Target: archaeal 50S ribosomal protein L14e.

Target sequence: MVVERGRVCTKLLGREAGNICAITERVDKNFAMVVGPNVRKRRCNITHLELHDTKLELPDEASDDDFINELTKMIQ

Starting nanobody, numbered sequentially rather than by an antibody scheme: QVQLVESGGGLVQPGGSLRLSCAASGFNFRRLVMNWYRQVPGQGLEWVTSIAPSGITDYADSVKGRFTVSRDNPKSTVSLQMNSLKPEDTGVYYCMAFPTSILGVQHWGQGTQVTVSS

All structures and binding effects here were computed, so they are plausible estimates rather than measurements.

## Mutant 1

The edits were S50→G + D58→L in the binder's CDR2. Both original residues lay against target L13, and S50 also hydrogen-bonded to the backbone of target G14. The binder ended up with better predicted binding, and this mutant became the current lead.

G50 gave up that bond, but L58 packed against target L13 and H48, and binder N35 gained a hydrogen bond to the target L12 backbone. Glycine may have made room for the target loop, while leucine probably suited its hydrophobic neighbour better than charged aspartate had.

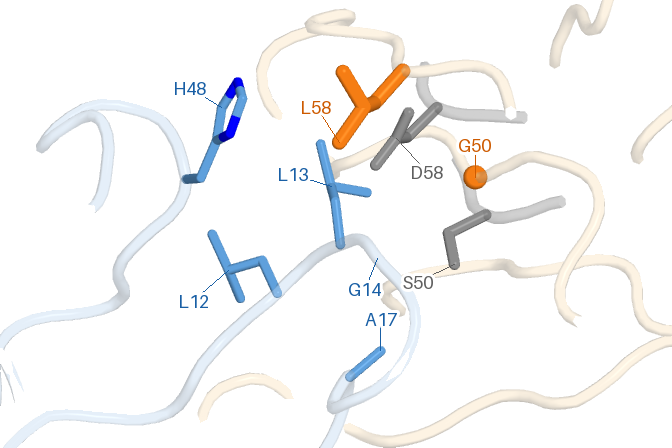
S50→G + D58→L, with old side chains in gray, new ones in orange, and target L12, L13, G14, A17 and H48 in blue. Dashes in these pictures mark polar contacts in a single prediction; a bond that most other predictions lack is treated as absent in the text.

## Mutant 2

Q106→K changed a CDR3 residue that only grazed target A17, G18 and N19. With lysine, predicted binding came out stronger than for the current lead, and the edit was kept.

K106 rested on target G18 and hydrogen-bonded to target N19 and the A17 backbone. A closer fit against this stretch probably helped.

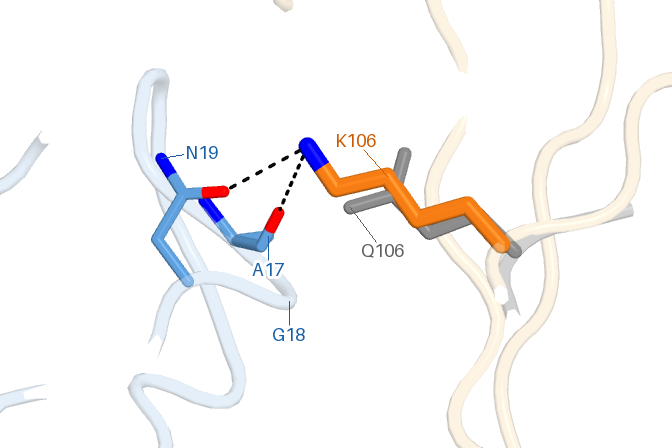
Q106→K beside target A17, G18 and N19.

## Mutant 3

M34→V + A52→T + I102→L spanned all three CDRs. M34 had no stable target contact, A52 brushed target L12 and L13, and I102 lay against target H52. This mutant was expected to bind more strongly than the current lead, and all three edits were carried forward.

T52 packed against target L12 and L13, L102 added target M74, and V34 stayed out of the interface. Binder N35 now met target L13, and framework Y37 hydrogen-bonded to the target G14 backbone. Tighter overall packing probably helped, though no single edit could be credited.

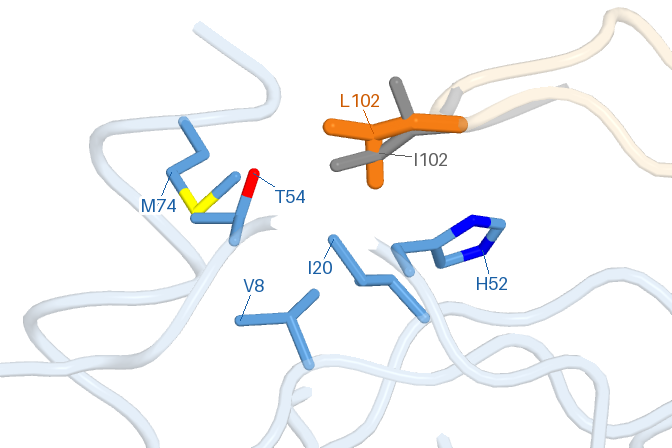
I102→L near target I20, H52 and M74.

## Mutant 4

F98→W enlarged a CDR3 ring that sat against target L12, A17 and G18. The mutant showed reduced binding in the prediction and was dropped.

W98 added target T10 and K11, but binder N35 slipped off target L13, and binder Y37 and K106 lost their bonds to the target backbone. The larger ring may have pushed its neighbours out of position.

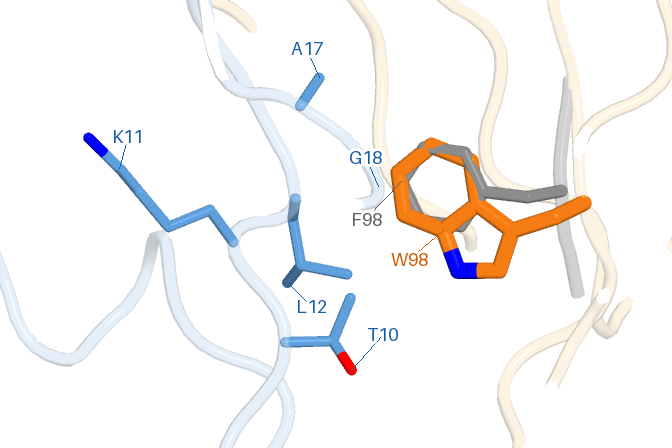
F98→W with target T10, K11, L12, A17 and G18.

## Mutant 5

G50→F put a ring in CDR2 where glycine had only skimmed target L13. Modelled against the target, the mutant suffered a large loss in affinity and was discarded.

No reliable binding pose emerged. Phenylalanine probably took up space needed by the target's L13–G14 loop.

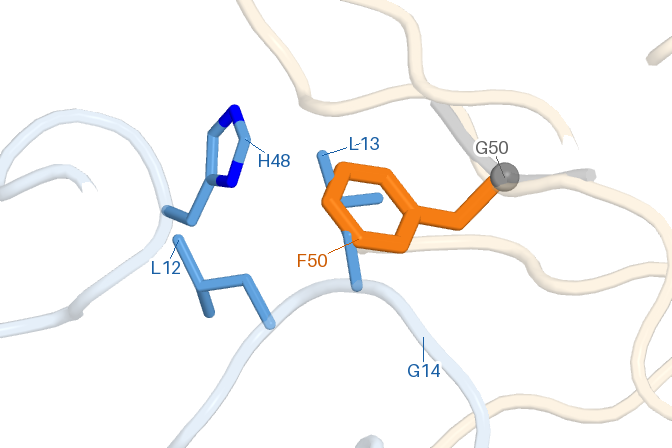
G50→F laid onto the earlier design's pose, near target L12, L13, G14 and H48.

## Mutant 6

In I56→Q + F98→S + K106→T, the CDR2 isoleucine had lightly touched target L13, T47 and H48. F98 had covered target L12, A17 and G18, and K106 had engaged target A17 through N19. The binder ended up with far worse predicted binding, so the current lead stood.

Q56 hydrogen-bonded to target T47, but S98 and T106 only grazed target G18, and binder T52 lost target L12. The new polar contact probably could not make up for so much lost packing.

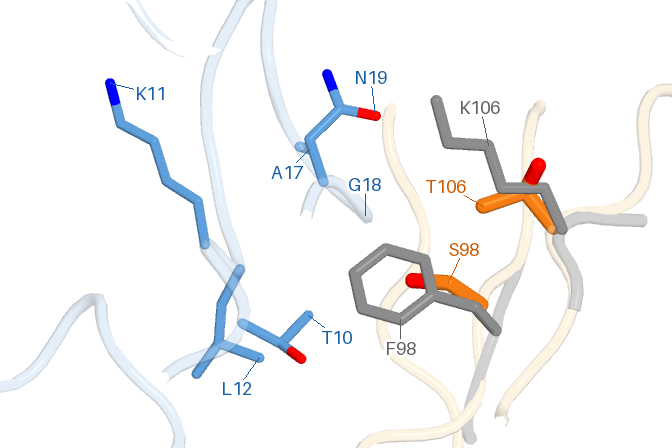
F98→S + K106→T beside target L12, A17, G18 and N19.

## Mutant 7

V33→I + T52→H + F98→P changed a residue in each CDR, all resting on target L12. T52 also met target L13, and F98 target A17 and G18. With these edits, computed binding came out far weaker than for the current lead, and none was kept.

I33 added target L13, but the new histidine made only glancing contacts and P98 retained just target L12. Losing the aromatic ring was one plausible cause, and proline may also have distorted CDR3.

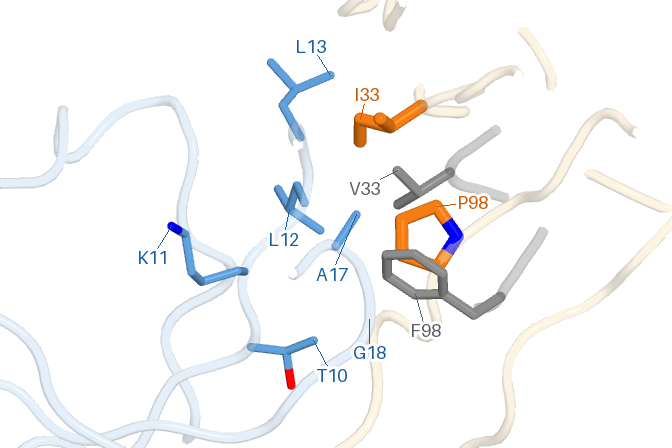
V33→I + F98→P around target L12, L13, A17 and G18.

## Mutant 8

M96→L + T100→W + L102→G altered CDR3, where M96 had contacted target A17, T100 target E50, and L102 target H52 and M74. Expected binding was far weaker than the current lead's, and the mutant was dropped.

W100 packed against target L12 and E50, and the binder backbone at S101 and G102 hydrogen-bonded to target E50. However, packing on target H52 and M74 vanished and the hold on target A17 loosened, which probably outweighed those gains.

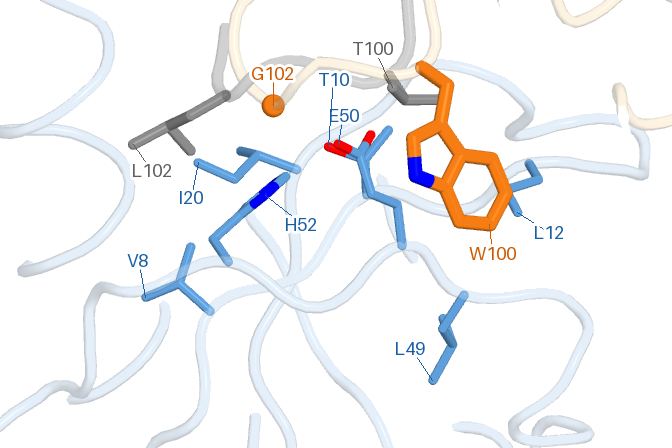
T100→W + L102→G near target L12, E50 and H52.

## Mutant 9

T52→G removed a CDR2 side chain that lay against target L12 and L13. The mutant showed essentially unchanged predicted binding, and the current lead stayed.

G52 scarcely reached target L13. Binder N35 lost its packing there while binder I56 settled against it, perhaps compensating. The threonine side chain appeared dispensable.

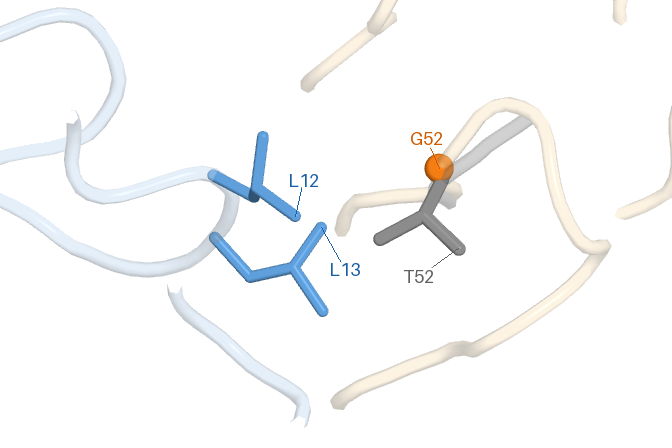
T52→G beside target L12 and L13.

## Mutant 10

G50→E introduced an acid at the CDR2 glycine that brushed target L13. Against the target, the computed result was a large loss in affinity, and the edit was rejected.

The binder could not be placed with confidence. As with phenylalanine, crowding was the likely problem, possibly compounded by burying a charge.

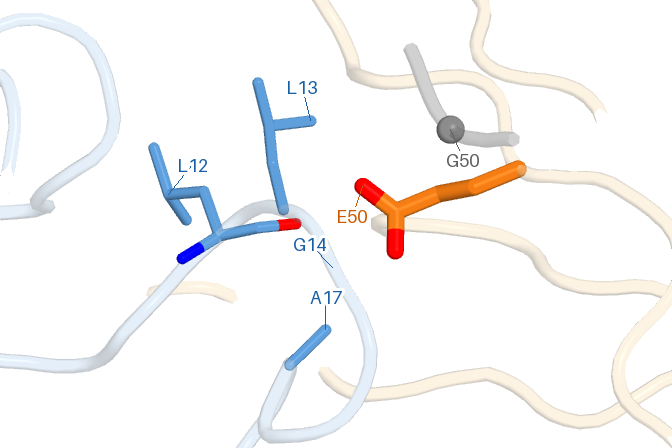
G50→E near target L12, L13, G14 and A17.

## Mutant 11

T52→W + F98→Q replaced the threonine on target L12 and L13 and the ring on target L12, A17 and G18. The binder ended up binding far worse in the prediction, and neither edit was kept.

There was no dependable pose from which to read contacts. Added bulk in CDR2, lost aromatic packing in CDR3, or both could have been responsible.

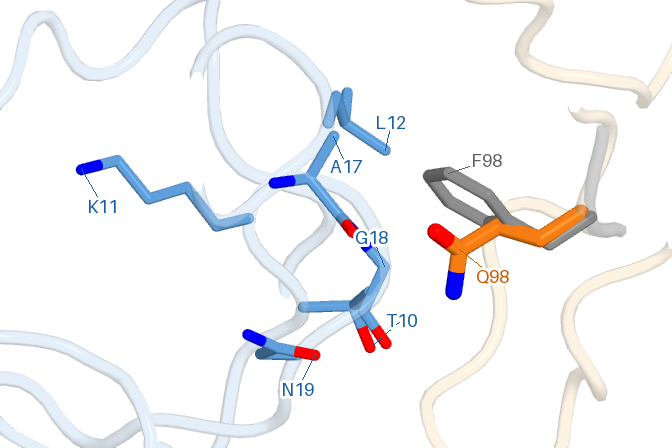
F98→Q laid onto the earlier design's pose, by target L12, A17 and G18.

## Mutant 12

L102→I restored the starting CDR3 residue where leucine touched target H52 and M74. With isoleucine, modelled binding came out about equal to the current lead's, and leucine stayed.

I102 held target H52 but not M74, suggesting that the methionine contact mattered little.

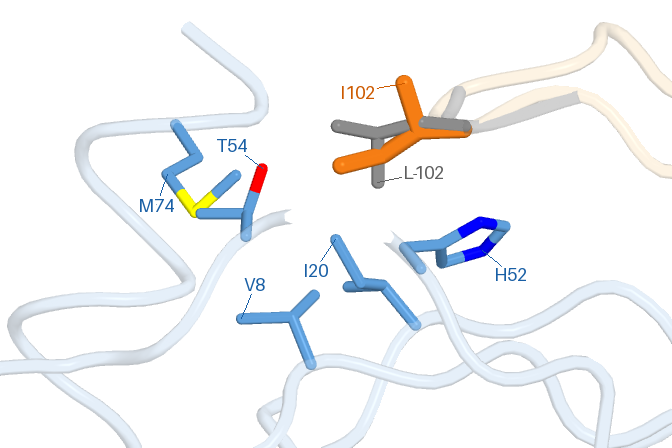
L102→I beside target H52 and M74.

## Mutant 13

I56→T + L102→I paired the same reversion, at target H52 and M74, with an edit to a CDR2 residue that skimmed target L13, T47 and H48. Binding was expected to be on par with that of the current lead, which was retained.

T56 made the same faint contacts, and I102 again held only target H52. Binder position 56 seemed peripheral enough to accept a smaller, polar residue.

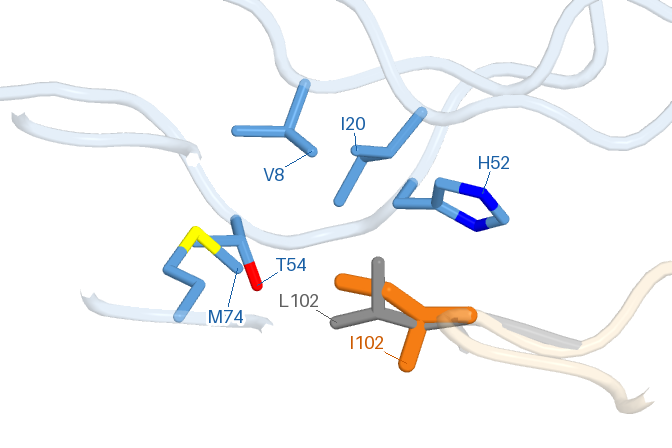
L102→I among target V8, I20, H52, T54 and M74.

## Mutant 14

I51→A + L58→T trimmed CDR2, where I51 grazed target L13 and L58 rested on target L13 and H48. The mutant showed about the same computed binding and was not adopted.

Both replacements preserved those contacts, and binder N35 gained a hydrogen bond to the target G14 backbone. A smaller uncharged side chain apparently sufficed at binder position 58.

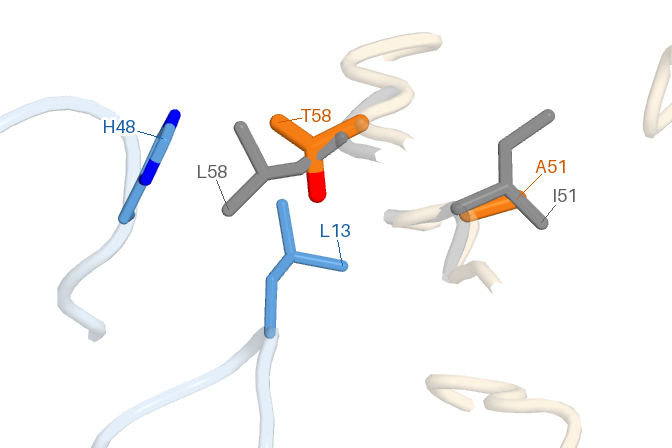
I51→A + L58→T with target L13 and H48.

## Mutant 15

T52→N + T100→S changed one threonine lying on target L12 and L13 and another on target E50. Modelled against the target, the mutant lost affinity and was set aside.

S100 kept its contact, but N52 only brushed target L12, L13 and T47, and binder N35 came off target L13. Glycine at binder position 52 had shed similar packing harmlessly, so the contacts did not fully explain this result.

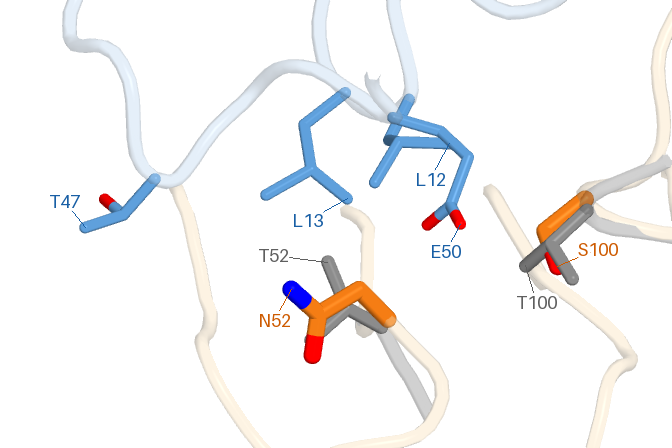
T52→N + T100→S near target L12, L13, T47 and E50.

## Mutant 16

In N35→G + L102→F + L103→F, the CDR1 asparagine had bonded to the target L12 backbone and touched target L13. L102 had met target H52 and M74, while L103 had skimmed target I20, M74 and I75. The binder ended up with worse predicted binding, leaving the current lead in place.

F102 added target V8 and I20, and F103 stayed marginal. G35 made no lasting contact, binder M96 left target A17, and the bond to target G14 passed from binder Y37 to W47. Removing the asparagine may have cost more than the rings supplied.

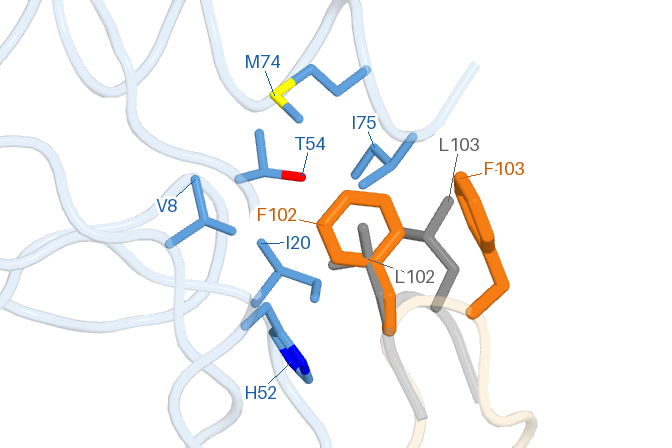
L102→F + L103→F by target V8, I20, H52, M74 and I75.

## Mutant 17

M96→R + F98→W + T100→Q changed CDR3 residues that together covered target L12, A17, G18 and E50. With these edits, predicted binding came out far weaker than for the current lead, and they were dropped.

R96 traded packing for a hydrogen bond to the target A17 backbone, W98 lost target L12, and Q100 stayed on target E50. Binder N35, Y37 and K106 lost the same contacts as with F98→W alone, suggesting a similar disturbance that the other edits may have deepened.

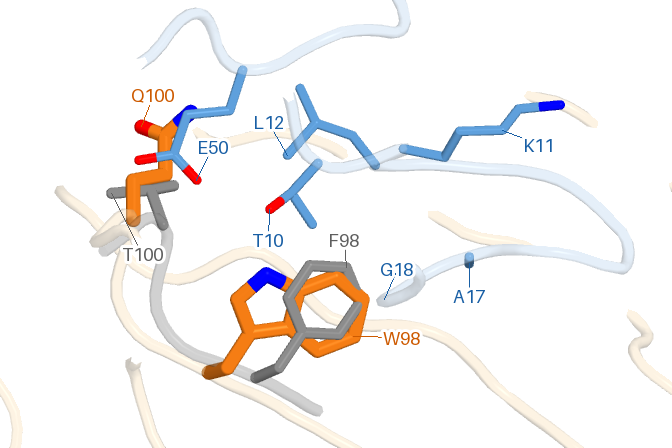
F98→W + T100→Q with target L12, A17, G18 and E50.

## Mutant 18

K106→I replaced the CDR3 lysine that sat on target G18 and hydrogen-bonded to target A17 and N19. For this mutant, expected binding was on par with the current lead's, and lysine stayed.

I106 kept the packing without either bond, and binder Y37 lost its bond to target G14. Covering target G18 therefore seemed more important than these hydrogen bonds.

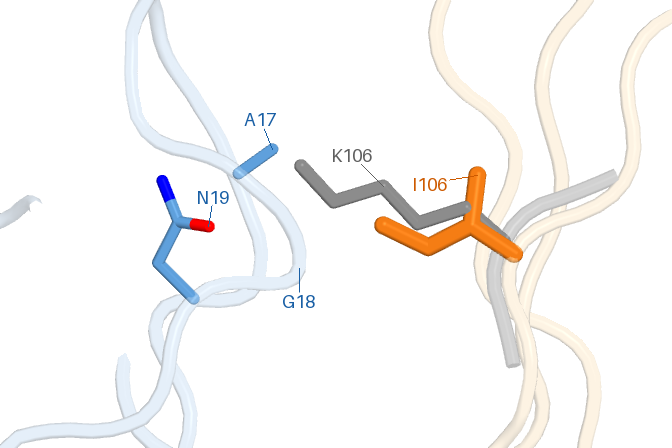
K106→I beside target A17, G18 and N19.

## Mutant 19

N35→E + G50→I changed the asparagine engaging target L12 and L13 and the glycine that grazed target L13. Assessed against the target, the mutant had a large predicted loss in affinity and was discarded.

No trustworthy pose was found. This fitted the apparent crowding by other large residues at binder position 50, although the new glutamate may also have contributed.

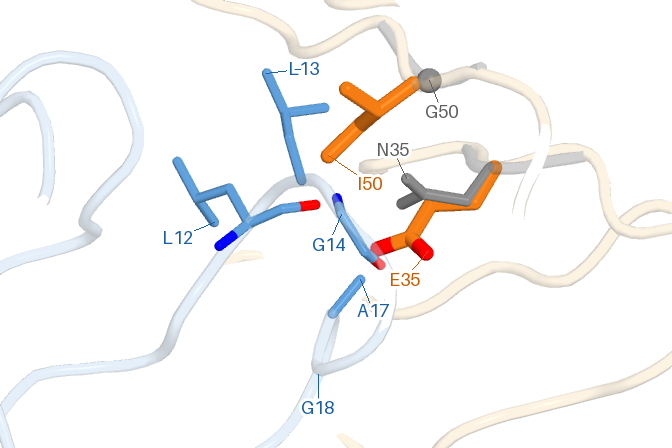
N35→E + G50→I laid onto the earlier design's pose, near target L12, L13 and G14.

## Final design

Mutant 3 was the overall best, carrying M34→V + S50→G + A52→T + D58→L + I102→L + Q106→K. It had a confidently modelled interface and was predicted to bind far better than the starting nanobody.

Final sequence: QVQLVESGGGLVQPGGSLRLSCAASGFNFRRLVVNWYRQVPGQGLEWVTGITPSGITLYADSVKGRFTVSRDNPKSTVSLQMNSLKPEDTGVYYCMAFPTSLLGVKHWGQGTQVTVSS

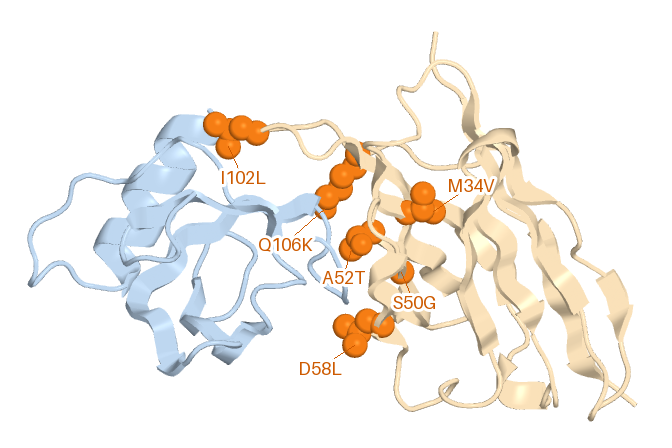
The final complex, with the target in pale blue, the binder in pale orange and side chains differing from the start as orange spheres.

## What the target wanted

The predictions favored a binder fitted closely around target L12 through G18. Binder V33, N35, Y37, W47, M96 and F98 lined this stretch, supplying hydrophobic packing and hydrogen bonds to its backbone. The clearest preferences in the binder were glycine at 50 and phenylalanine at 98. Other binder positions allowed a choice: leucine or threonine at 58 against target L13 and H48, leucine or isoleucine at 102 against target H52, lysine or isoleucine at 106 over target G18, and threonine or glycine at 52.

The predictions disfavored bulky or charged residues at binder position 50 and tryptophan at 98. Every combination that removed the ring at 98, replaced N35 or M96, or enlarged position 52 also fared worse, though those edits were never isolated. Extra contacts elsewhere did not pay when the fit around the target loop loosened.